# Fitting a minibinder to a DUF1659 protein

The binder covers a largely hydrophobic helix face on its target, a DUF1659 domain-containing protein from Alicyclobacillus. An aspartate lies at one end of this surface, and a tyrosine from a nearby strand borders it.

Target sequence: MAQTTPVSRILQIQTQNGTTASGQPKMRNTNYANVAMNASDDDLLAVGQALAALIGEPLVQIARVDQVVITQDASASTSPTTGA

Starting minibinder, 75 residues: SLSADEAAAIVEKRMREAIEAGQPLSAVLSKAPDLRDELREGLKSKEEREEFLEKMVKVFFDAREEHRKREAANQ

Predicted complex (target, then binder):
Amino acid sequence: MAQTTPVSRILQIQTQNGTTASGQPKMRNTNYANVAMNASDDDLLAVGQALAALIGEPLVQIARVDQVVITQDASASTSPTTGA
Amino acid sequence: SLSADEAAAIVEKRMREAIEAGQPLSAVLSKAPDLRDELREGLKSKEEREEFLEKMVKVFFDAREEHRKREAANQ
């Protein structure tokens, strides 16, 4: 049986950086790693909005990107410790 | 000019004031045009501006947690 261990969380701020010749918005993505794993979606939204204000471009969306590690359940085997 | 550390300290002070006033974080720069002018003039380097924004991520998250701690203590 497998289990997951959260490793990292990235806050992505997408803003509009102009328009294309066809009139579609051009997007800029700004990613911030090392976000606390316990950060709530409310905090992510509020922080992203504040960062967009500092960036100075119209905010398009704020996204959360989570990375998890998938390992074998510890109860299914004596866990081979990976070291640190 | 301002370093990224000095700019972050200025914004952190404004966020503390905004939290005490019950205002959202997104209002920090919009309610303080003198702050925006000071940051704009002080952070002329692209590298300093990018470093400032990275520092501000942690500052903003810490401010949100501090606000929750204050509200929990008041209940």

All structures and binding effects described here are computed predictions, not measurements.

The covered stretch of target helix runs from Asp43 to Ile55, with Tyr32 alongside, and the starting binder meets it mainly through helix 3. Edits always name binder positions. Each variant is built from, and compared with, the parent sequence, meaning the best design up to that point.

## 1. E54R+F61S+R68A

On binder helix 3, Glu54 touches target Tyr32, Phe61 nestles among target Leu11, Val35, Ala39, Asp43, Leu44 and Val47, and Arg68 forms a salt bridge with that aspartate. Is E54R+F61S+R68A an improvement?

No, it is predicted to be a large step backward, with no reliable bound structure. Replacing a well-surrounded ring with small, polar serine is a plausible cause, though the other edits may contribute.

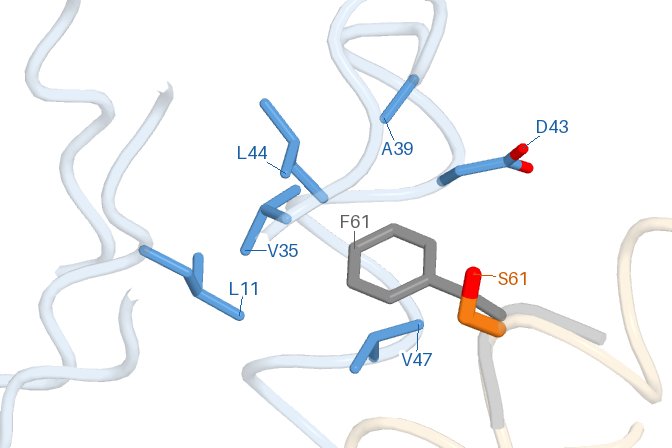
F61S laid onto the parent's pose near target Val35, Leu44 and Val47, with the old side chain gray, the new one orange and target residues blue. These views use one predicted model apiece and draw its polar contacts as dashes; the text counts only contacts that most of the models share.

## 2. L53A+E54Y+R64K

Binder Leu53 contacts target Tyr32, Leu54 and Ile55. Binder Glu54 also meets that tyrosine, while Arg64 pairs with target Asp43 and touches Ala46. Does L53A+E54Y+R64K make the binder stick better?

No, predicted binding worsens. The alanine reaches only target Tyr32, the new tyrosine hydrogen-bonds to target Asn34, and lysine keeps the salt bridge. Binder Arg49 also loses its hydrogen bonds to the target backbone. The losses probably outweigh the added bond.

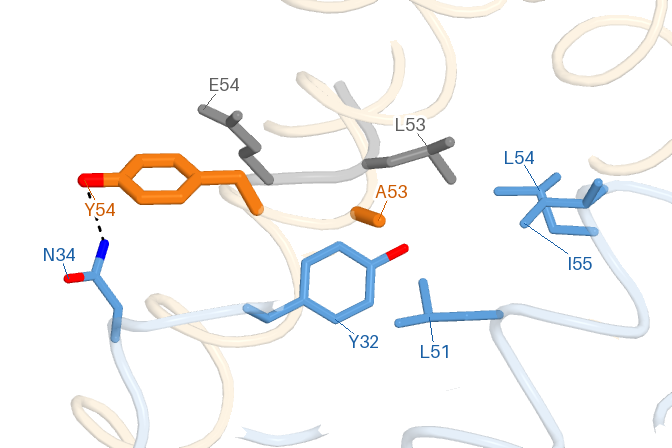
L53A and E54Y with target Tyr32, Asn34, Leu54 and Ile55.

## 3. M56R+F60Y+F61Y

Binder Met56 touches target Leu54, Phe60 lies across target Val47, Ala50, Leu51 and Leu54, and Phe61 occupies the neighboring pocket. Which way does affinity move with M56R+F60Y+F61Y?

Sharply downward in the prediction, which finds no convincing placement for the binder. A charge and two hydroxyls may be costly to bury against this nonpolar surface.

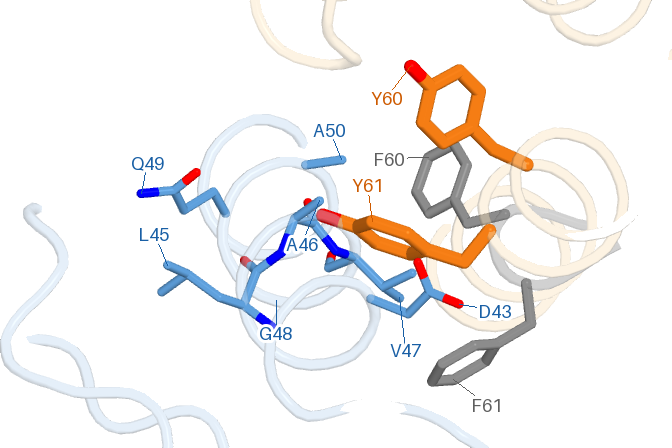
F60Y and F61Y laid onto the parent's pose near target Asp43, Val47 and Ala50.

## 4. L53G+F61W+R64P

Binder Leu53, Phe61 and Arg64 span the site, touching target Leu54, Val47 and Asp43 respectively. Is L53G+F61W+R64P a gain, a loss or neutral?

A large predicted loss, without a trustworthy complex. Glycine and proline both tend to destabilize helices, so helix 3 may suffer, and tryptophan may crowd the pocket.

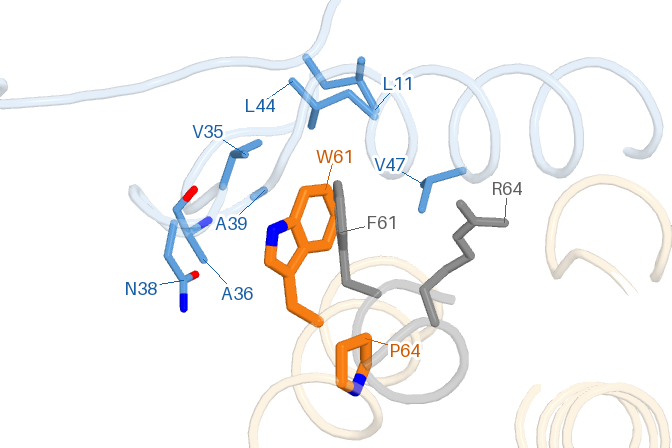
F61W and R64P with target Val35, Ala39, Leu44 and Val47.

## 5. R64I

Binder Arg64 rests against target Ala46 and makes a salt bridge to Asp43. Does R64I alone improve on the parent sequence?

Yes, predicted binding improves, and the edit is carried forward. Isoleucine still touches target Asp43, which keeps binder Arg68 as a charge partner. On binder helix 2, Leu29 shifts from target Leu54 to Ala46, while Ala32 and Pro33 reach target Leu54 and Ala53. This reseating may repay the loss of the salt bridge and of binder Arg49's hydrogen bonds.

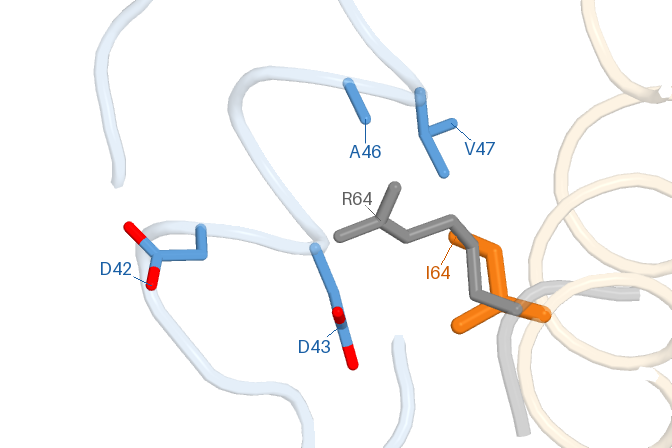
R64I with target Asp42, Asp43, Ala46 and Val47.

## 6. L29R+A32G+R36E

On binder helix 2, Leu29 touches target Ala46 and Ala32 touches target Leu54. Binder Arg36 meets target Leu54 and Gly56 and hydrogen-bonds to the Ala53 backbone. Does L29R+A32G+R36E tighten binding?

No, computed binding is much weaker. The new arginine meets target Ala50, glycine loses contact, and glutamate touches target Ala53 without bonding to it. A negative charge probably suits this spot poorly, since a helix's C-terminal end exposes carbonyl oxygens.

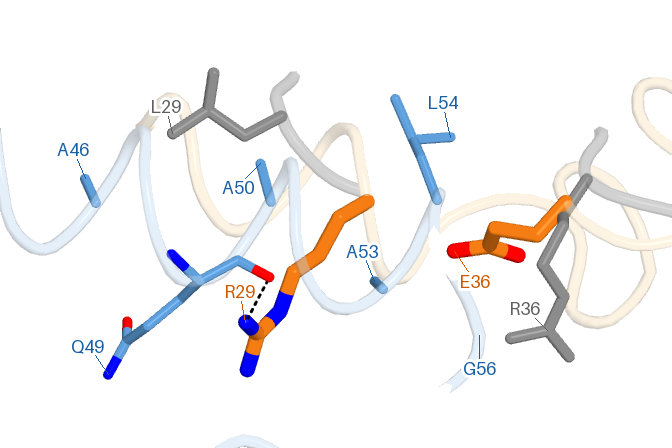
R36E and L29R with target Ala46, Ala50, Ala53 and Leu54.

## 7. E20R+R49Y+D62E

Binder Glu20 on helix 1, and Arg49 and Asp62 on helix 3, make no lasting target contacts in the parent sequence. Where does E20R+R49Y+D62E take affinity?

Upward, by prediction, and all three edits join the parent sequence. Binder Tyr49 leans on target Leu54 and hydrogen-bonds to its backbone, while the other two stay off the interface. Tyrosine is the likeliest contributor, although it is not tested alone.

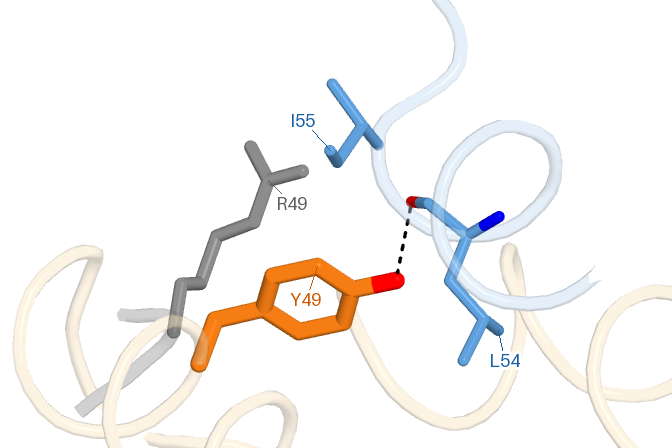
R49Y with target Leu54 and Ile55.

## 8. R36M+F52V+E54S

Binder Arg36 and, on helix 3, Phe52 both contact target Leu54, while binder Glu54 meets target Tyr32. Would you call R36M+F52V+E54S a gain, a loss or neutral?

A heavy predicted loss. Methionine retains contact but cannot make arginine's hydrogen bond, valine falls short of the target, and serine only grazes the tyrosine. Several losses probably add up.

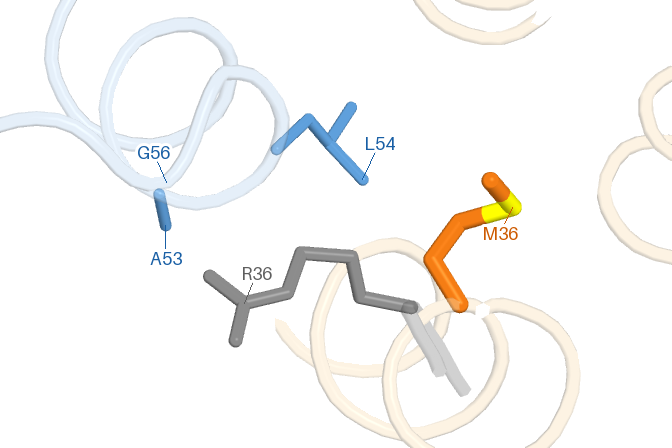
R36M with target Ala53, Leu54 and Gly56.

## 9. R36H+Y49M+F60V

Binder Arg36 and Tyr49 hydrogen-bond to the backbone of target Ala53 and Leu54, and binder Phe60 covers the middle of the site. Is R36H+Y49M+F60V a step forward?

No, it is modelled as a long step back. Both bonds disappear, though histidine still touches target Leu54 and Gly56, and valine reaches only target Val47. Thinner coverage of the helix probably compounds the missing bonds.

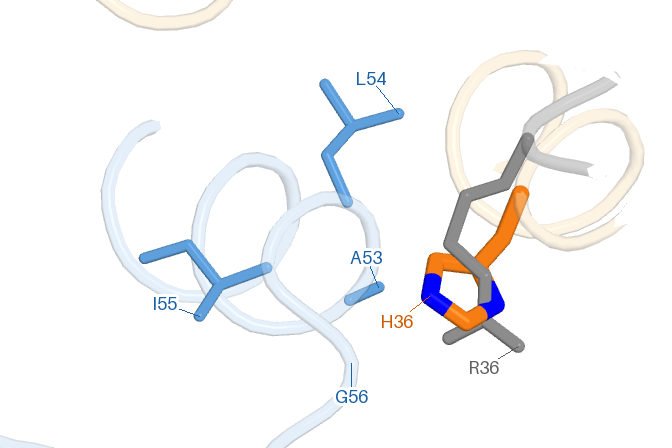
R36H with target Ala53, Leu54, Ile55 and Gly56.

## 10. F60E

Binder Phe60 spreads over target Val47, Ala50, Leu51 and Leu54. Does F60E help the binder hold on?

No, predicted binding weakens. Glutamate keeps only the contact with target Val47. This single edit suggests that the patch needs a broad nonpolar partner, and offers a carboxylate nothing in exchange for shedding water.

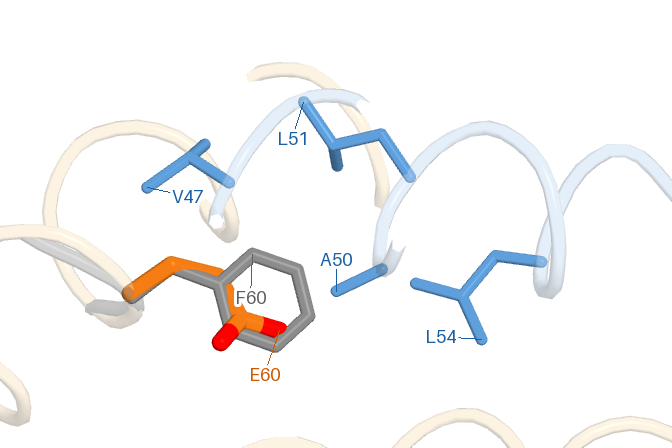
F60E with target Val47, Ala50, Leu51 and Leu54.

## 11. A32G+V57A+F61Y

Binder Ala32 touches target Leu54, Val57 on helix 3 bridges target Tyr32 and Leu51, and Phe61 fills its pocket. Which direction does affinity take with A32G+V57A+F61Y?

Downward, as computed. Glycine makes only faint contact, and alanine loses target Leu51. The new tyrosine hydrogen-bonds to target Asn38 but leaves Leu44 and Val47, perhaps drawn outward by its hydroxyl.

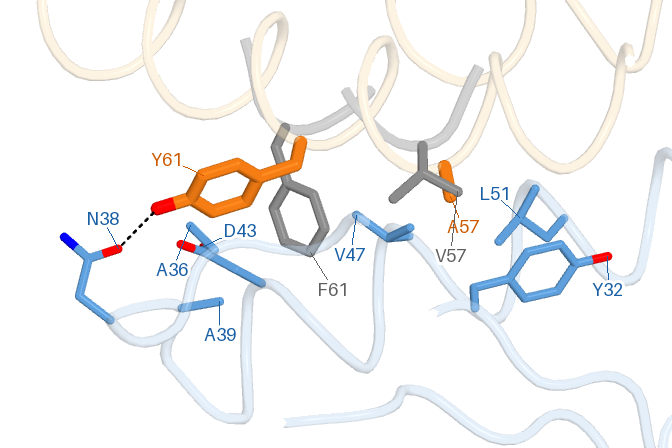
F61Y and V57A with target Tyr32, Asn38, Val47 and Leu51.

## 12. M15I+P33F+Y49Q

Binder Met15, on helix 1, is off the interface; Pro33 touches target Ala53, and Tyr49 bonds to target Leu54. Does M15I+P33F+Y49Q count as gain, loss or neutral?

A large predicted loss. Phenylalanine keeps proline's contact, but glutamine fails to engage the target. That fits a useful role for binder Tyr49, although the other edits could disturb the binder's fold.

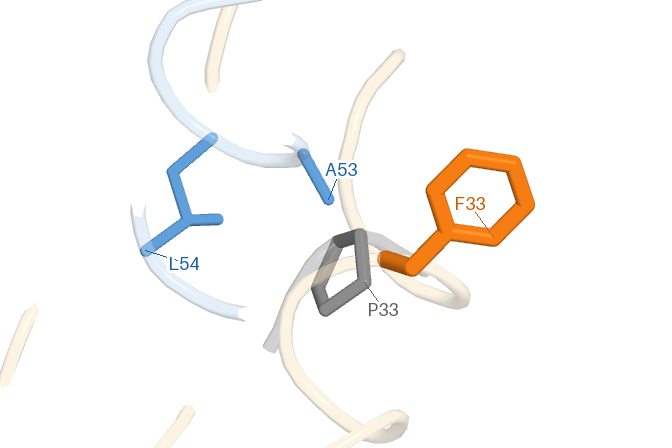
P33F with target Ala53 and Leu54.

## 13. R36F+R40Y+A72E

From binder helix 2, Arg36 bonds to the target backbone at Ala53, and Arg40 does so at Leu54 and Ile55. Binder Ala72, on helix 3, has no target partner. Is R36F+R40Y+A72E better than the parent sequence?

No, the prediction is a setback. Phenylalanine touches target Leu54, while neither tyrosine nor glutamate holds a contact. Losing the arginines' hydrogen bonds is a likely cost.

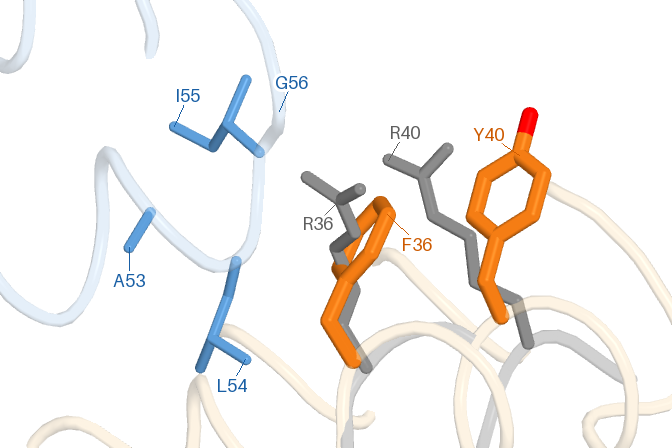
R36F and R40Y with target Ala53, Leu54, Ile55 and Gly56.

## 14. E38M

Binder Glu38 sits on helix 2 without any persistent target contact. Does E38M strengthen binding?

No, predicted binding becomes far worse. Methionine also stays off the target, but binder Ala32 and Pro33 lose their contacts, and Leu29 moves to target Ala53 and Leu54. The effect seems indirect, possibly through the positioning of helix 2.

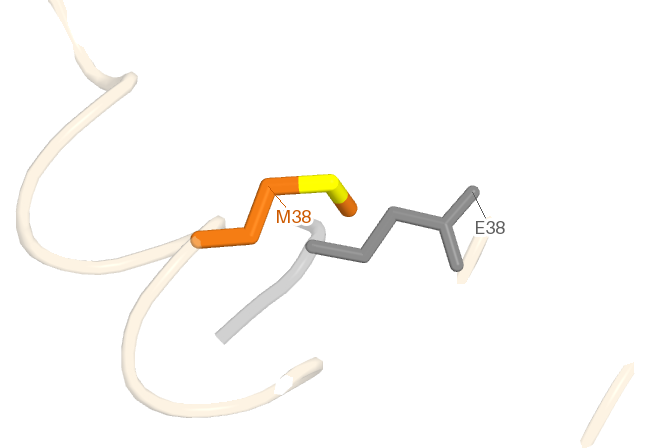
E38M, with no target residue near enough to draw.

## 15. P33G+E54R+F61L

Binder Pro33 touches target Ala53, Glu54 touches target Tyr32, and Phe61 contacts target Val35, Ala39, Asp43, Leu44 and Val47. How does affinity move with P33G+E54R+F61L?

Predicted affinity rises, and all three edits are kept. Glycine only brushes the target, arginine stays against target Tyr32, and leucine meets just target Ala39 and Val47. Binder Arg36 also loses its hydrogen bond. These reduced contacts do not explain the gain.

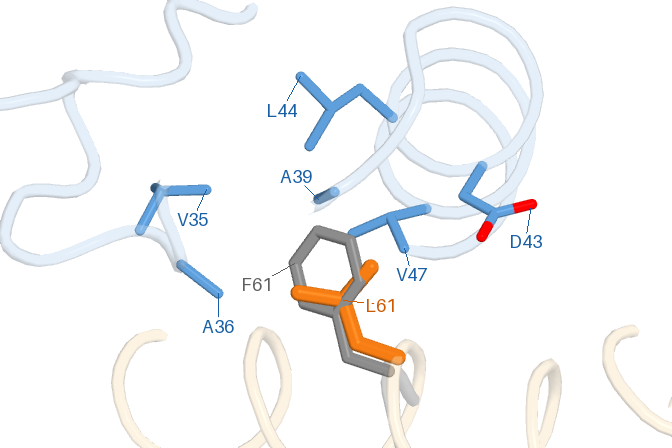
F61L with target Val35, Ala39, Leu44 and Val47.

## 16. L43M

Binder Leu43 lies in a loop and has no regular partner on the target. Is L43M a gain, a loss or neutral?

About neutral in the prediction, so the parent sequence stays. Methionine remains off the interface, though binder Arg40 gains a bond to the target Ile55 backbone. The loop probably tolerates either of these similar side chains.

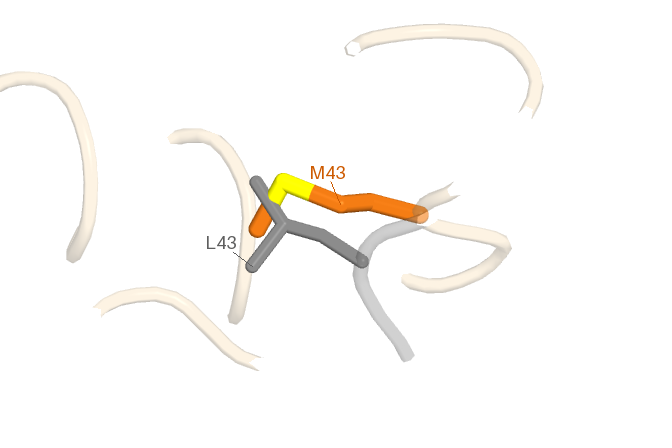
L43M, with no target residue close enough to show.

## 17. L29V+R36T+I64Y

Binder Leu29 contacts target Ala46, Arg36 meets target Leu54 and Gly56, and Ile64 touches target Asp43. Is L29V+R36T+I64Y an improvement?

No, modelled binding falls steeply. Tyrosine adds contacts with target Ala46 and Val47, but valine scarcely reaches target Ala50, threonine loses target Gly56, and binder Ala32 disengages. A looser fit of helix 2 may dominate.

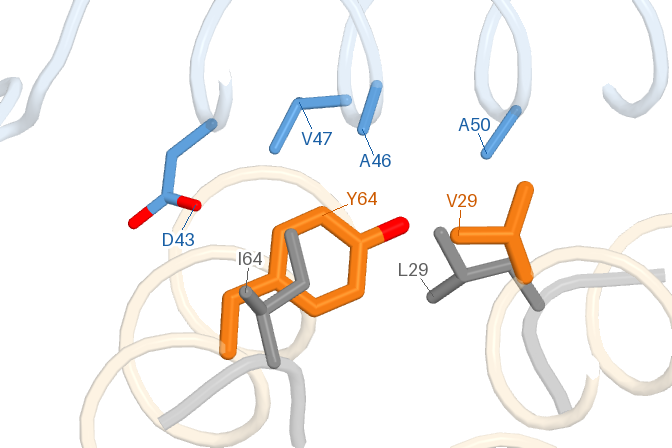
I64Y and L29V with target Asp43, Ala46, Val47 and Ala50.

## 18. K13R+R40L+R54E

Binder Lys13 on helix 1 and Arg40 on helix 2 lack stable target contacts in this parent sequence, while Arg54 lies against target Tyr32. Does K13R+R40L+R54E make the binder stick better?

No, predicted binding declines. Glutamate still touches target Tyr32, and the other two remain unengaged. Binder Tyr49 loses its bond to the target backbone as Arg36 gains one. Arginine may suit the target's aromatic ring better than glutamate does, but that edit is not isolated.

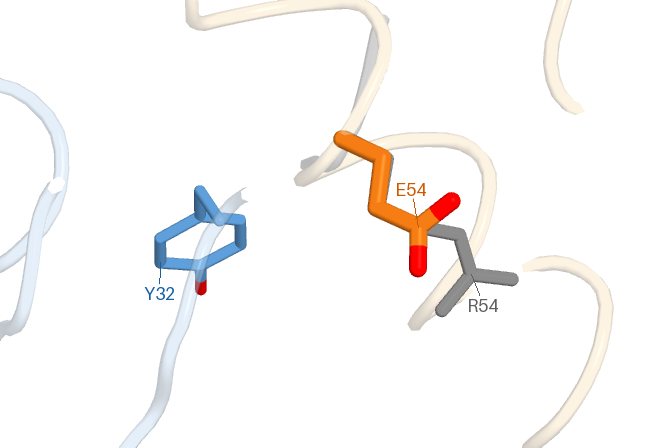
R54E with target Tyr32.

## What the target wants

The best design is variant 15, which carries E20R+P33G+R49Y+E54R+F61L+D62E+R64I and is predicted to bind far better than the start.

Final sequence: SLSADEAAAIVEKRMREAIRAGQPLSAVLSKAGDLRDELREGLKSKEEYEEFLRKMVKVFLEAIEEHRKREAANQ

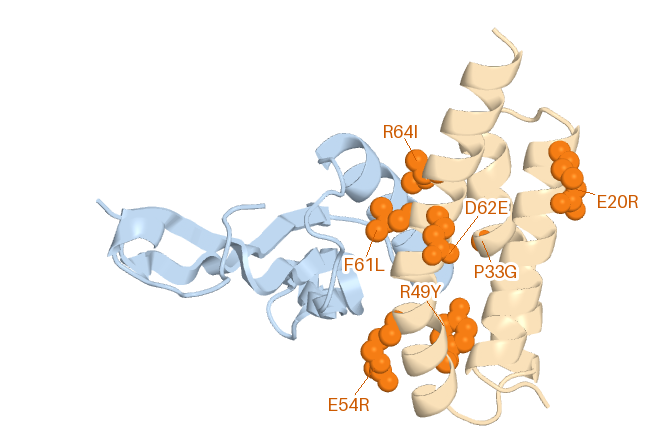
The final complex, with the target pale blue, the binder pale orange and side chains that differ from the start as orange spheres.

The predictions favor a nonpolar face on binder helix 3. Phe60 covers target Val47, Ala50, Leu51 and Leu54, with hydrophobic Leu61 beside it. Near target Asp43, isoleucine is preferred to arginine at binder position 64, while Arg68 supplies the salt bridge. Binder Leu53, Arg54 and Val57 lie against target Tyr32.

At the other end, the favored design surrounds target Leu54 with the binder's small Ala32, long Arg36 and hydrophobic Phe52 and Leu53, while Tyr49 hydrogen-bonds to its backbone. Every variant replacing Arg36 or Tyr49 fares worse, though always alongside other edits.

Single edits argue most directly against glutamate at binder position 60 and methionine in place of Glu38. Combined edits suggest also avoiding polar side chains at position 61, smaller ones at 52, 53, 57 and 60, and glycine or proline within helix 3.